# Editing a nanobody against an Algoriphagus NlpE-like protein

The target is an NlpE-like protein from Algoriphagus, possibly a single domain of it.

Target sequence: MKNSLLIAVIAVIFFSCEKIDEPEILGTYTYIPEGCDPEANPEFGCASTLTLSPDGVADILPSGDIIFRTTFKIRGEKIIVAKADEVIDQFVFRYIDNSTLKNERDGGLWVK

Starting nanobody, numbered sequentially rather than by an antibody scheme: EVQLVESGGGLVQAGGSLRLSCVASGITFGGNFAAWYRQPPGNERDWVATIFGDTTKYADSVKGRFTVSRDNAKNTLYLQMNSLEPEDTATYYCWDQFTGIWGQGTLVTVSS

All structures and binding outcomes here are computed, not measured.

## Candidate 1: N32V + Q97S

The binder's N32, in CDR1, grazes the target's F44. Q97, in CDR3, hydrogen-bonds to the target's S48 and C46 backbone and rests against C46 and S63.

The result is a large predicted loss, with no reliable binding pose. Serine is probably too short to reach glutamine's partners, though the valine may share the blame.

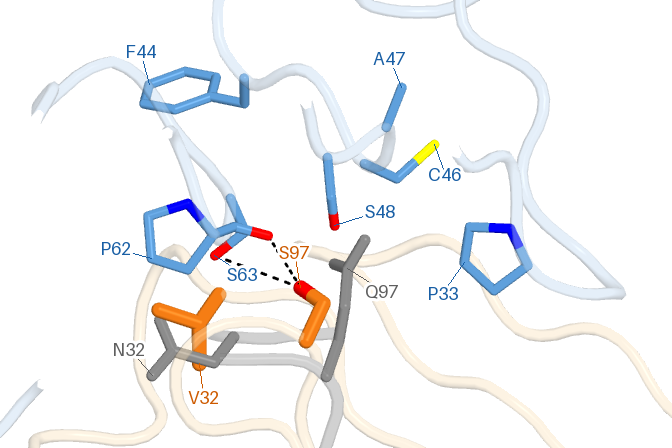
Q97S and N32V near target C46, S48 and S63, with old side chains in gray, new ones in orange and target residues in blue. Only one of the repeated predictions is pictured each time, with dashes for its possible hydrogen bonds; only those that persist from model to model count as bonds in the text.

## Candidate 2: G53S + F98G

G53, in the binder's CDR2, lightly touches target N41, while F98, in CDR3, lies against target F68 and I88.

This candidate is a poorer predicted binder, and its position on the target is uncertain. Removing the ring plausibly uncovers a hydrophobic patch, and either edit could change how its loop bends.

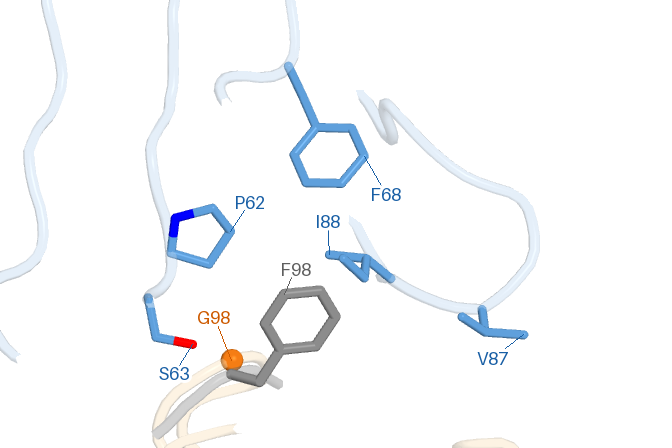
F98G beside target F68, V87 and I88.

## Candidate 3: T28I + F33Y + T55R

In CDR1, T28 has no lasting target contact, and F33 sits against the target's P33, G35, C36 and C46. T55, in CDR2, brushes target A40 and N41.

Predicted binding falls sharply, and no dependable pose emerges. All three side chains grow, so crowding is possible, but the original contacts do not single out a cause.

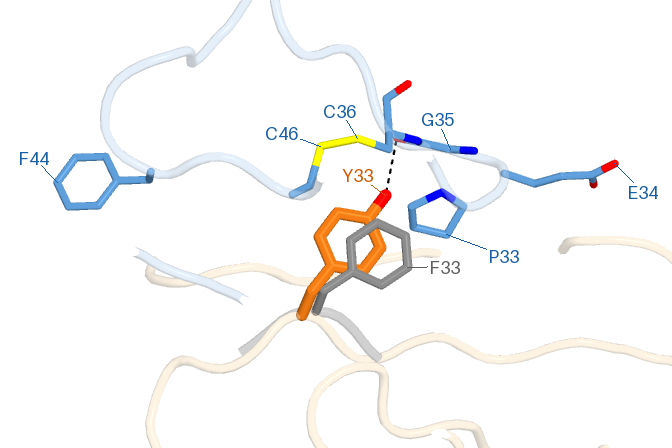
F33Y among target P33, E34, G35, C36 and C46.

## Candidate 4: F33Y + Q97G

The binder's F33 ring, which rests on the target's P33 and nearby cysteines, gains a hydroxyl. Q97 gives up the side chain that reaches toward target C46, S48 and S63.

A large predicted loss follows, again without a settled pose. Losing glutamine's hydrogen bonds is a likely cause, although this pair cannot clear the tyrosine. The starting nanobody remains the best design so far.

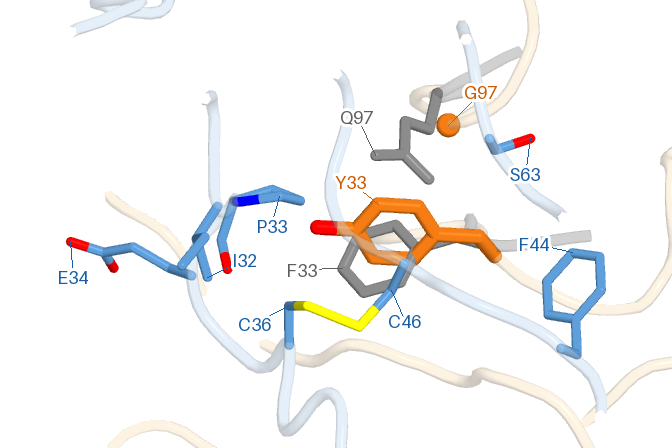
F33Y and Q97G, overlaid on the earlier design's pose, near target P33, C46 and S63.

## Candidate 5: F33Y + F52Y

Both edits add a hydroxyl to a ring facing the same target loop. The binder's F33 touches target P33, G35, C36 and C46, and its F52, in CDR2, touches N41, F44 and C46.

This is a better predicted binder, and both edits are carried forward.

Y33 stays against target P33 and C46 and hydrogen-bonds to the E34 backbone. Y52 lies on target C36, N41 and C46, hydrogen-bonds to the D37 backbone, and uses its own backbone to bond with N41. Elsewhere, Q97 gains a hydrogen bond to target S63, while framework residues W47 and W102 lose theirs to the target backbone.

Tyrosine probably suits this loop because it offers both a flat face and a partner for exposed backbone groups. The credit belongs to the pair, but F33Y is evidently acceptable here, which shifts suspicion to its companions in candidates 3 and 4.

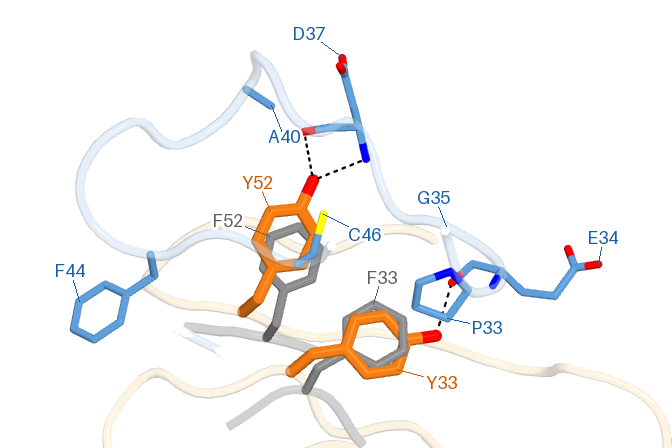
F33Y and F52Y beside target P33, E34, D37 and C46.

## Candidate 6: Y33I + Y52F

The binder's Y33 and Y52 both rest on target C46, and they hydrogen-bond to the backbone of target E34 and D37, respectively.

The candidate is a much poorer predicted binder and cannot be placed with confidence. Both hydroxyls are gone, along with one ring. Since the starting design accommodates F52, the isoleucine or the combination is the likelier problem.

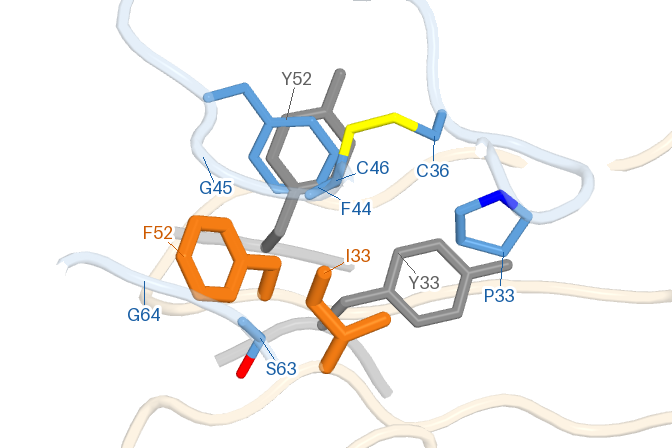
Y33I and Y52F near target P33, C36, F44 and C46.

## Candidate 7: T50P + Y52L

In the binder's CDR2, T50 hydrogen-bonds to the target's E34 backbone and touches G35. Y52 covers target C36, N41 and C46 and bonds to the D37 backbone.

Together the edits bring a large predicted loss and no trustworthy pose. Neither new side chain can hydrogen-bond, and proline may also distort the strand leading into the loop.

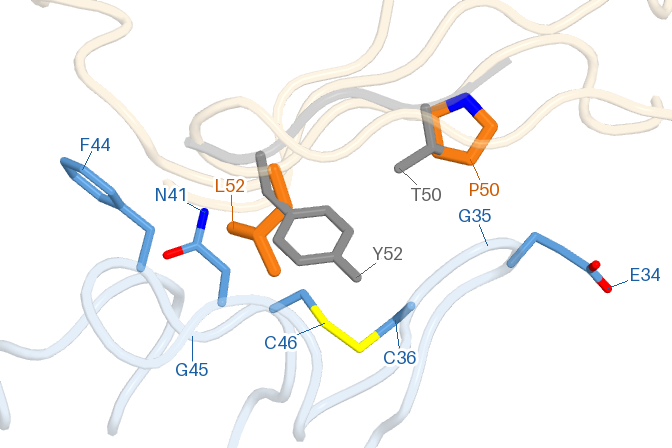
T50P and Y52L, overlaid on the earlier design's pose, near target E34, G35, N41 and C46.

## Candidate 8: Y52L + T55N + Q97F

The binder's Y52 lies along target C36, N41 and C46, with T55 just reaching A40 and N41. Q97 hydrogen-bonds to target S48, S63 and the C46 backbone.

Predicted binding drops steeply, leaving the pose unresolved. Phenylalanine would put a bulky nonpolar ring among glutamine's polar partners, though losing Y52 could matter as much.

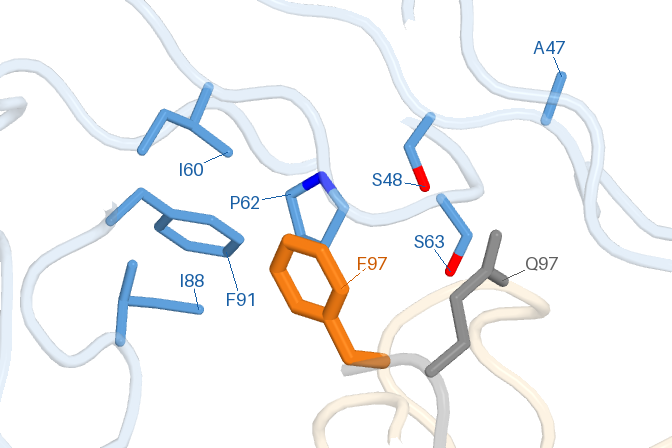
Q97F near target S48, P62 and S63.

## Candidate 9: Y52L + G100V

Leucine again replaces the binder's Y52, which packs into the target loop and bonds to its D37 backbone. G100, in CDR3, makes only glancing contact with target R105.

The outcome is a large predicted loss with no convincing pose. Y52L has now appeared in three such candidates, suggesting that leucine is a weak substitute, although it is never tested alone.

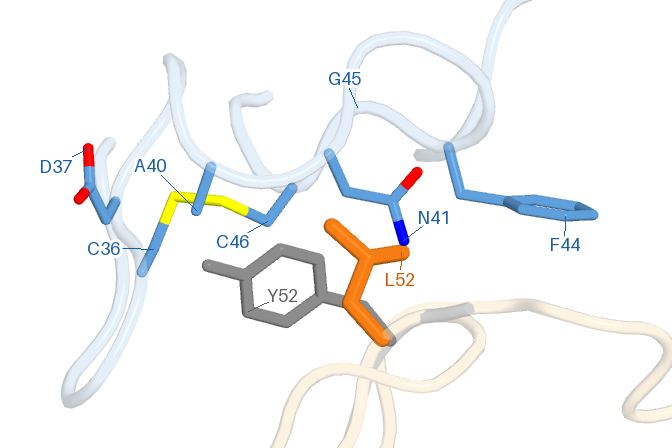
Y52L, overlaid on the earlier design's pose, near target C36, D37, N41 and C46.

## Candidate 10: N32D + T99S + G100W

The binder's N32 now rests on target S63. In CDR3, the T99 backbone hydrogen-bonds to target R105, which G100 only skims.

These edits give a large predicted gain, and all three enter the best design so far.

W100 packs against the target's Y31, S48, P62, F91 and W110, hydrogen-bonds to D106, and takes over the backbone bond to R105. D32 stays on target S63, and S99 merely grazes V87. Elsewhere, T55 gains a hydrogen bond to target N41, and Q97 trades its bond with S63 for one with the P62 backbone.

Tryptophan is the likeliest source of the gain, though it is not isolated. Its broad ring appears to fill an aromatic pocket that glycine left empty, and its ring NH is a suitable partner for aspartate.

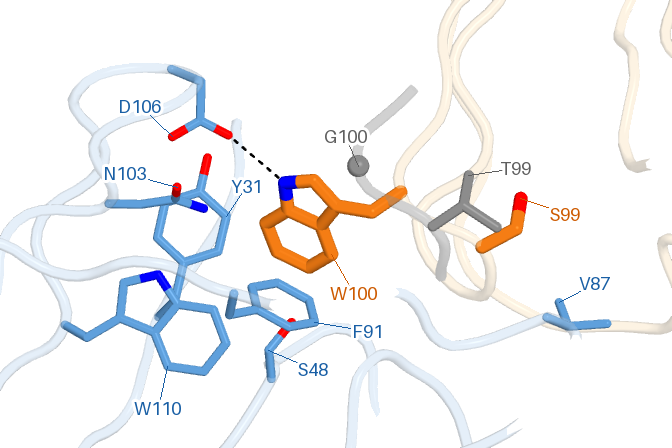
G100W and T99S near target Y31, V87, F91, D106 and W110.

## Candidate 11: G26R + Y52N + F98Y

G26, in the binder's CDR1, barely reaches target V87. Y52 contacts target C36, D37, N41 and C46, and F98 lies on F68, V87 and I88.

The candidate is a poorer predicted binder.

N52 touches target C46 and hydrogen-bonds with N41 and the F44 backbone, but loses the D37 bond and the packing on C36 and N41. Y98 keeps the same neighbors, R26 only brushes target E86, and the binder's V2 leaves V87. The lost ring at 52 is the most evident explanation, suggesting that polarity alone does not replace tyrosine.

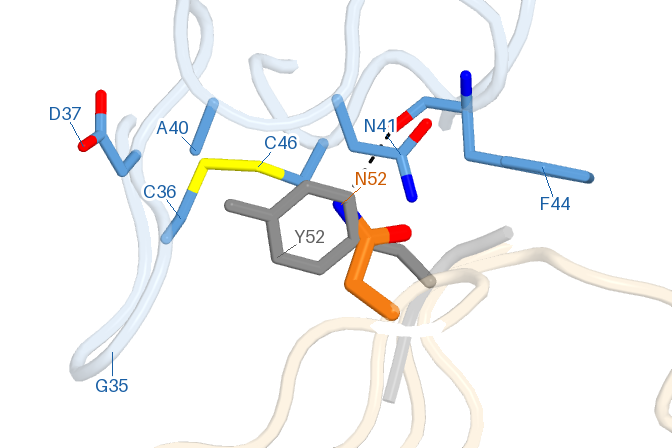
Y52N among target C36, D37, N41, F44 and C46.

## Candidate 12: D32N + W100I

The binder's D32, resting on target S63, returns to asparagine. Isoleucine replaces W100, which fills the pocket around target Y31, F91 and W110 and bonds to R105 and D106.

This time the prediction is a large loss.

N32 still touches target S63, but I100 reaches only F91 and R105 and makes neither hydrogen bond. That contrast supports W100 as the main contributor in candidate 10, and suggests the pocket needs more than a hydrophobic side chain.

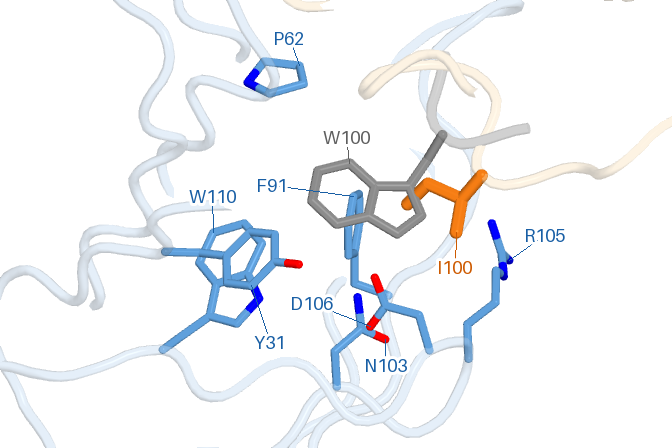
W100I near target Y31, F91, R105, D106 and W110.

## Candidate 13: Y52F + Q97F + W100M

The binder's Y52 hydrogen-bonds to the target's D37 backbone, and Q97 to S48 and the backbone of C46 and P62. W100 occupies the aromatic pocket and bonds to target D106.

A much poorer predicted binder results, with no credible pose. Each replacement is hydrophobic and removes a hydrogen-bonding group, so the damage may be spread across all three sites.

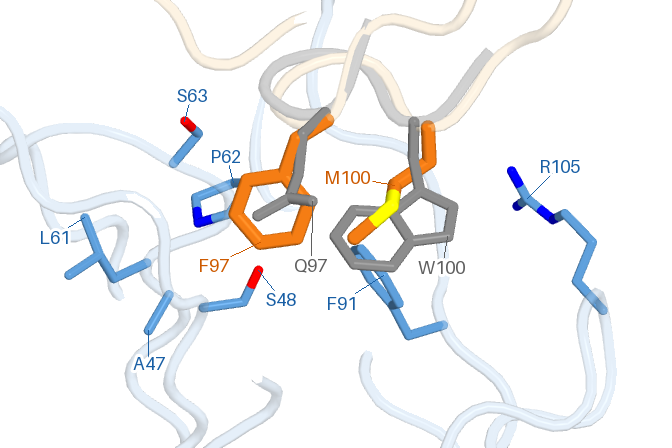
Q97F and W100M, overlaid on the earlier design's pose, near target S48, P62, S63 and F91.

## Candidate 14: D32P + Q97E + S99V

The binder's D32 touches target S63, and S99 is at the edge of V87. Q97 bonds to target S48 and the backbone of C46 and P62.

The predicted loss is large, and the pose is uncertain. Glutamate matches glutamine's shape but cannot normally donate hydrogen bonds to backbone carbonyls, and its charge is costly to bury. Proline may also reshape CDR1.

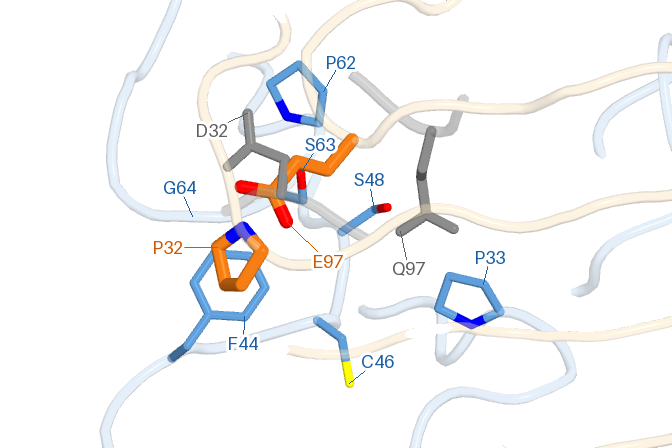
Q97E and D32P near target C46, S48, P62 and S63.

## Candidate 15: G31L + F98V

G31, in the binder's CDR1, skims target F44, while F98 covers F68, V87 and I88.

Predicted binding is essentially unchanged, and neither edit is kept.

L31 finds no steady partner, and V98 only brushes target P62, S63, V87 and I88. The binder's Y33 shifts from target P33 toward F44, S63 and G64, which may compensate. The ring at 98 thus seems dispensable here, so the loss in candidate 2 may reflect glycine's flexibility, G53S or the absence of W100.

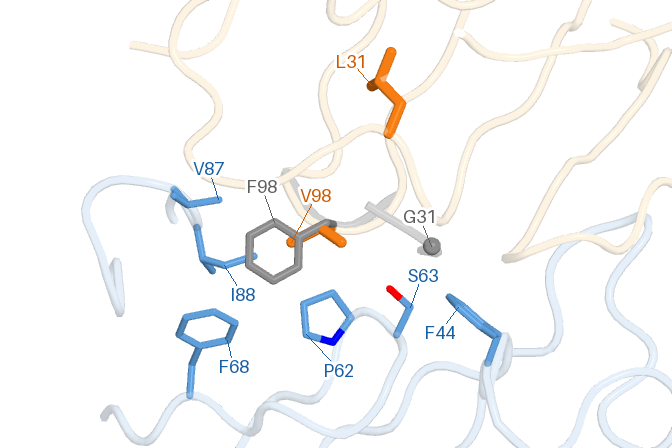
G31L and F98V near target F44, F68, V87 and I88.

## Candidate 16: D32R + S99T

The binder's D32, against target S63, reverses its charge. S99, which grazes target V87, regains threonine's methyl group.

The pair yields a predicted gain and is kept.

R32 rests on target S63 with no salt bridge, and T99 now packs against V87. Q97 recovers its hydrogen bond to target S63, while F98 exchanges contact with V87 for S63. The methyl may improve packing, and arginine may suit this acidic target, but the contacts do not settle which edit matters.

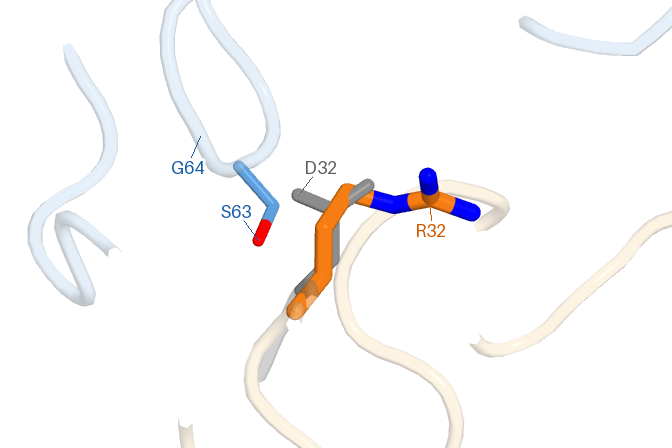
D32R beside target S63 and G64.

## What the target wants from a binder

Candidate 16 is the best design overall. It differs from the start by N32R + F33Y + F52Y + G100W, and is a far better predicted binder with a confidently modelled interface.

Final sequence: EVQLVESGGGLVQAGGSLRLSCVASGITFGGRYAAWYRQPPGNERDWVATIYGDTTKYADSVKGRFTVSRDNAKNTLYLQMNSLEPEDTATYYCWDQFTWIWGQGTLVTVSS

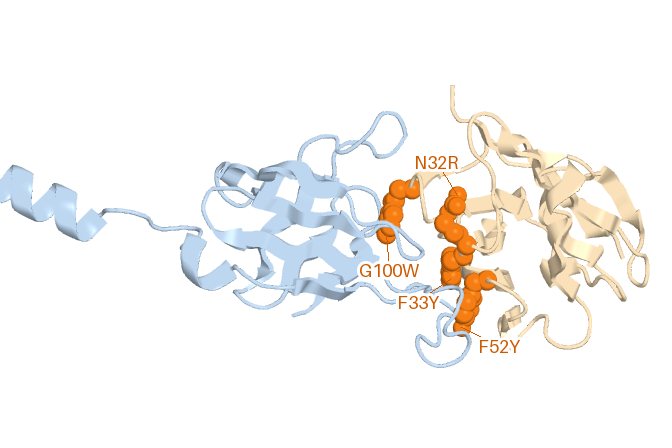
The whole final complex, with the target in pale blue, the binder in pale orange and side chains that differ from the start as orange spheres.

The predictions favor large side chains that both pack and hydrogen-bond. Tryptophan at binder position 100 fills the pocket of target Y31, F91 and W110 and reaches D106. Tyrosines at 33 and 52 hold the target loop from P33 to C46 and bond to its backbone, supported by the binder's W47, T50, T55 and K57.

Between these sites, the predictions favor glutamine at 97, which bonds to target S48, S63 and the backbone of C46 and P62. Every candidate replacing it shows a large predicted loss, though always alongside other edits.

The edges appear more tolerant. Arginine at 32 and threonine at 99 are favored as a pair, and position 98, facing target F68 and I88, accepts valine as well as phenylalanine in the setting tested.

The predictions argue against smaller or purely nonpolar replacements at 33, 52 and 100, and against shortening Q97 or making it aromatic or acidic. Prolines at 32 and 50 also appear only in candidates with large predicted losses.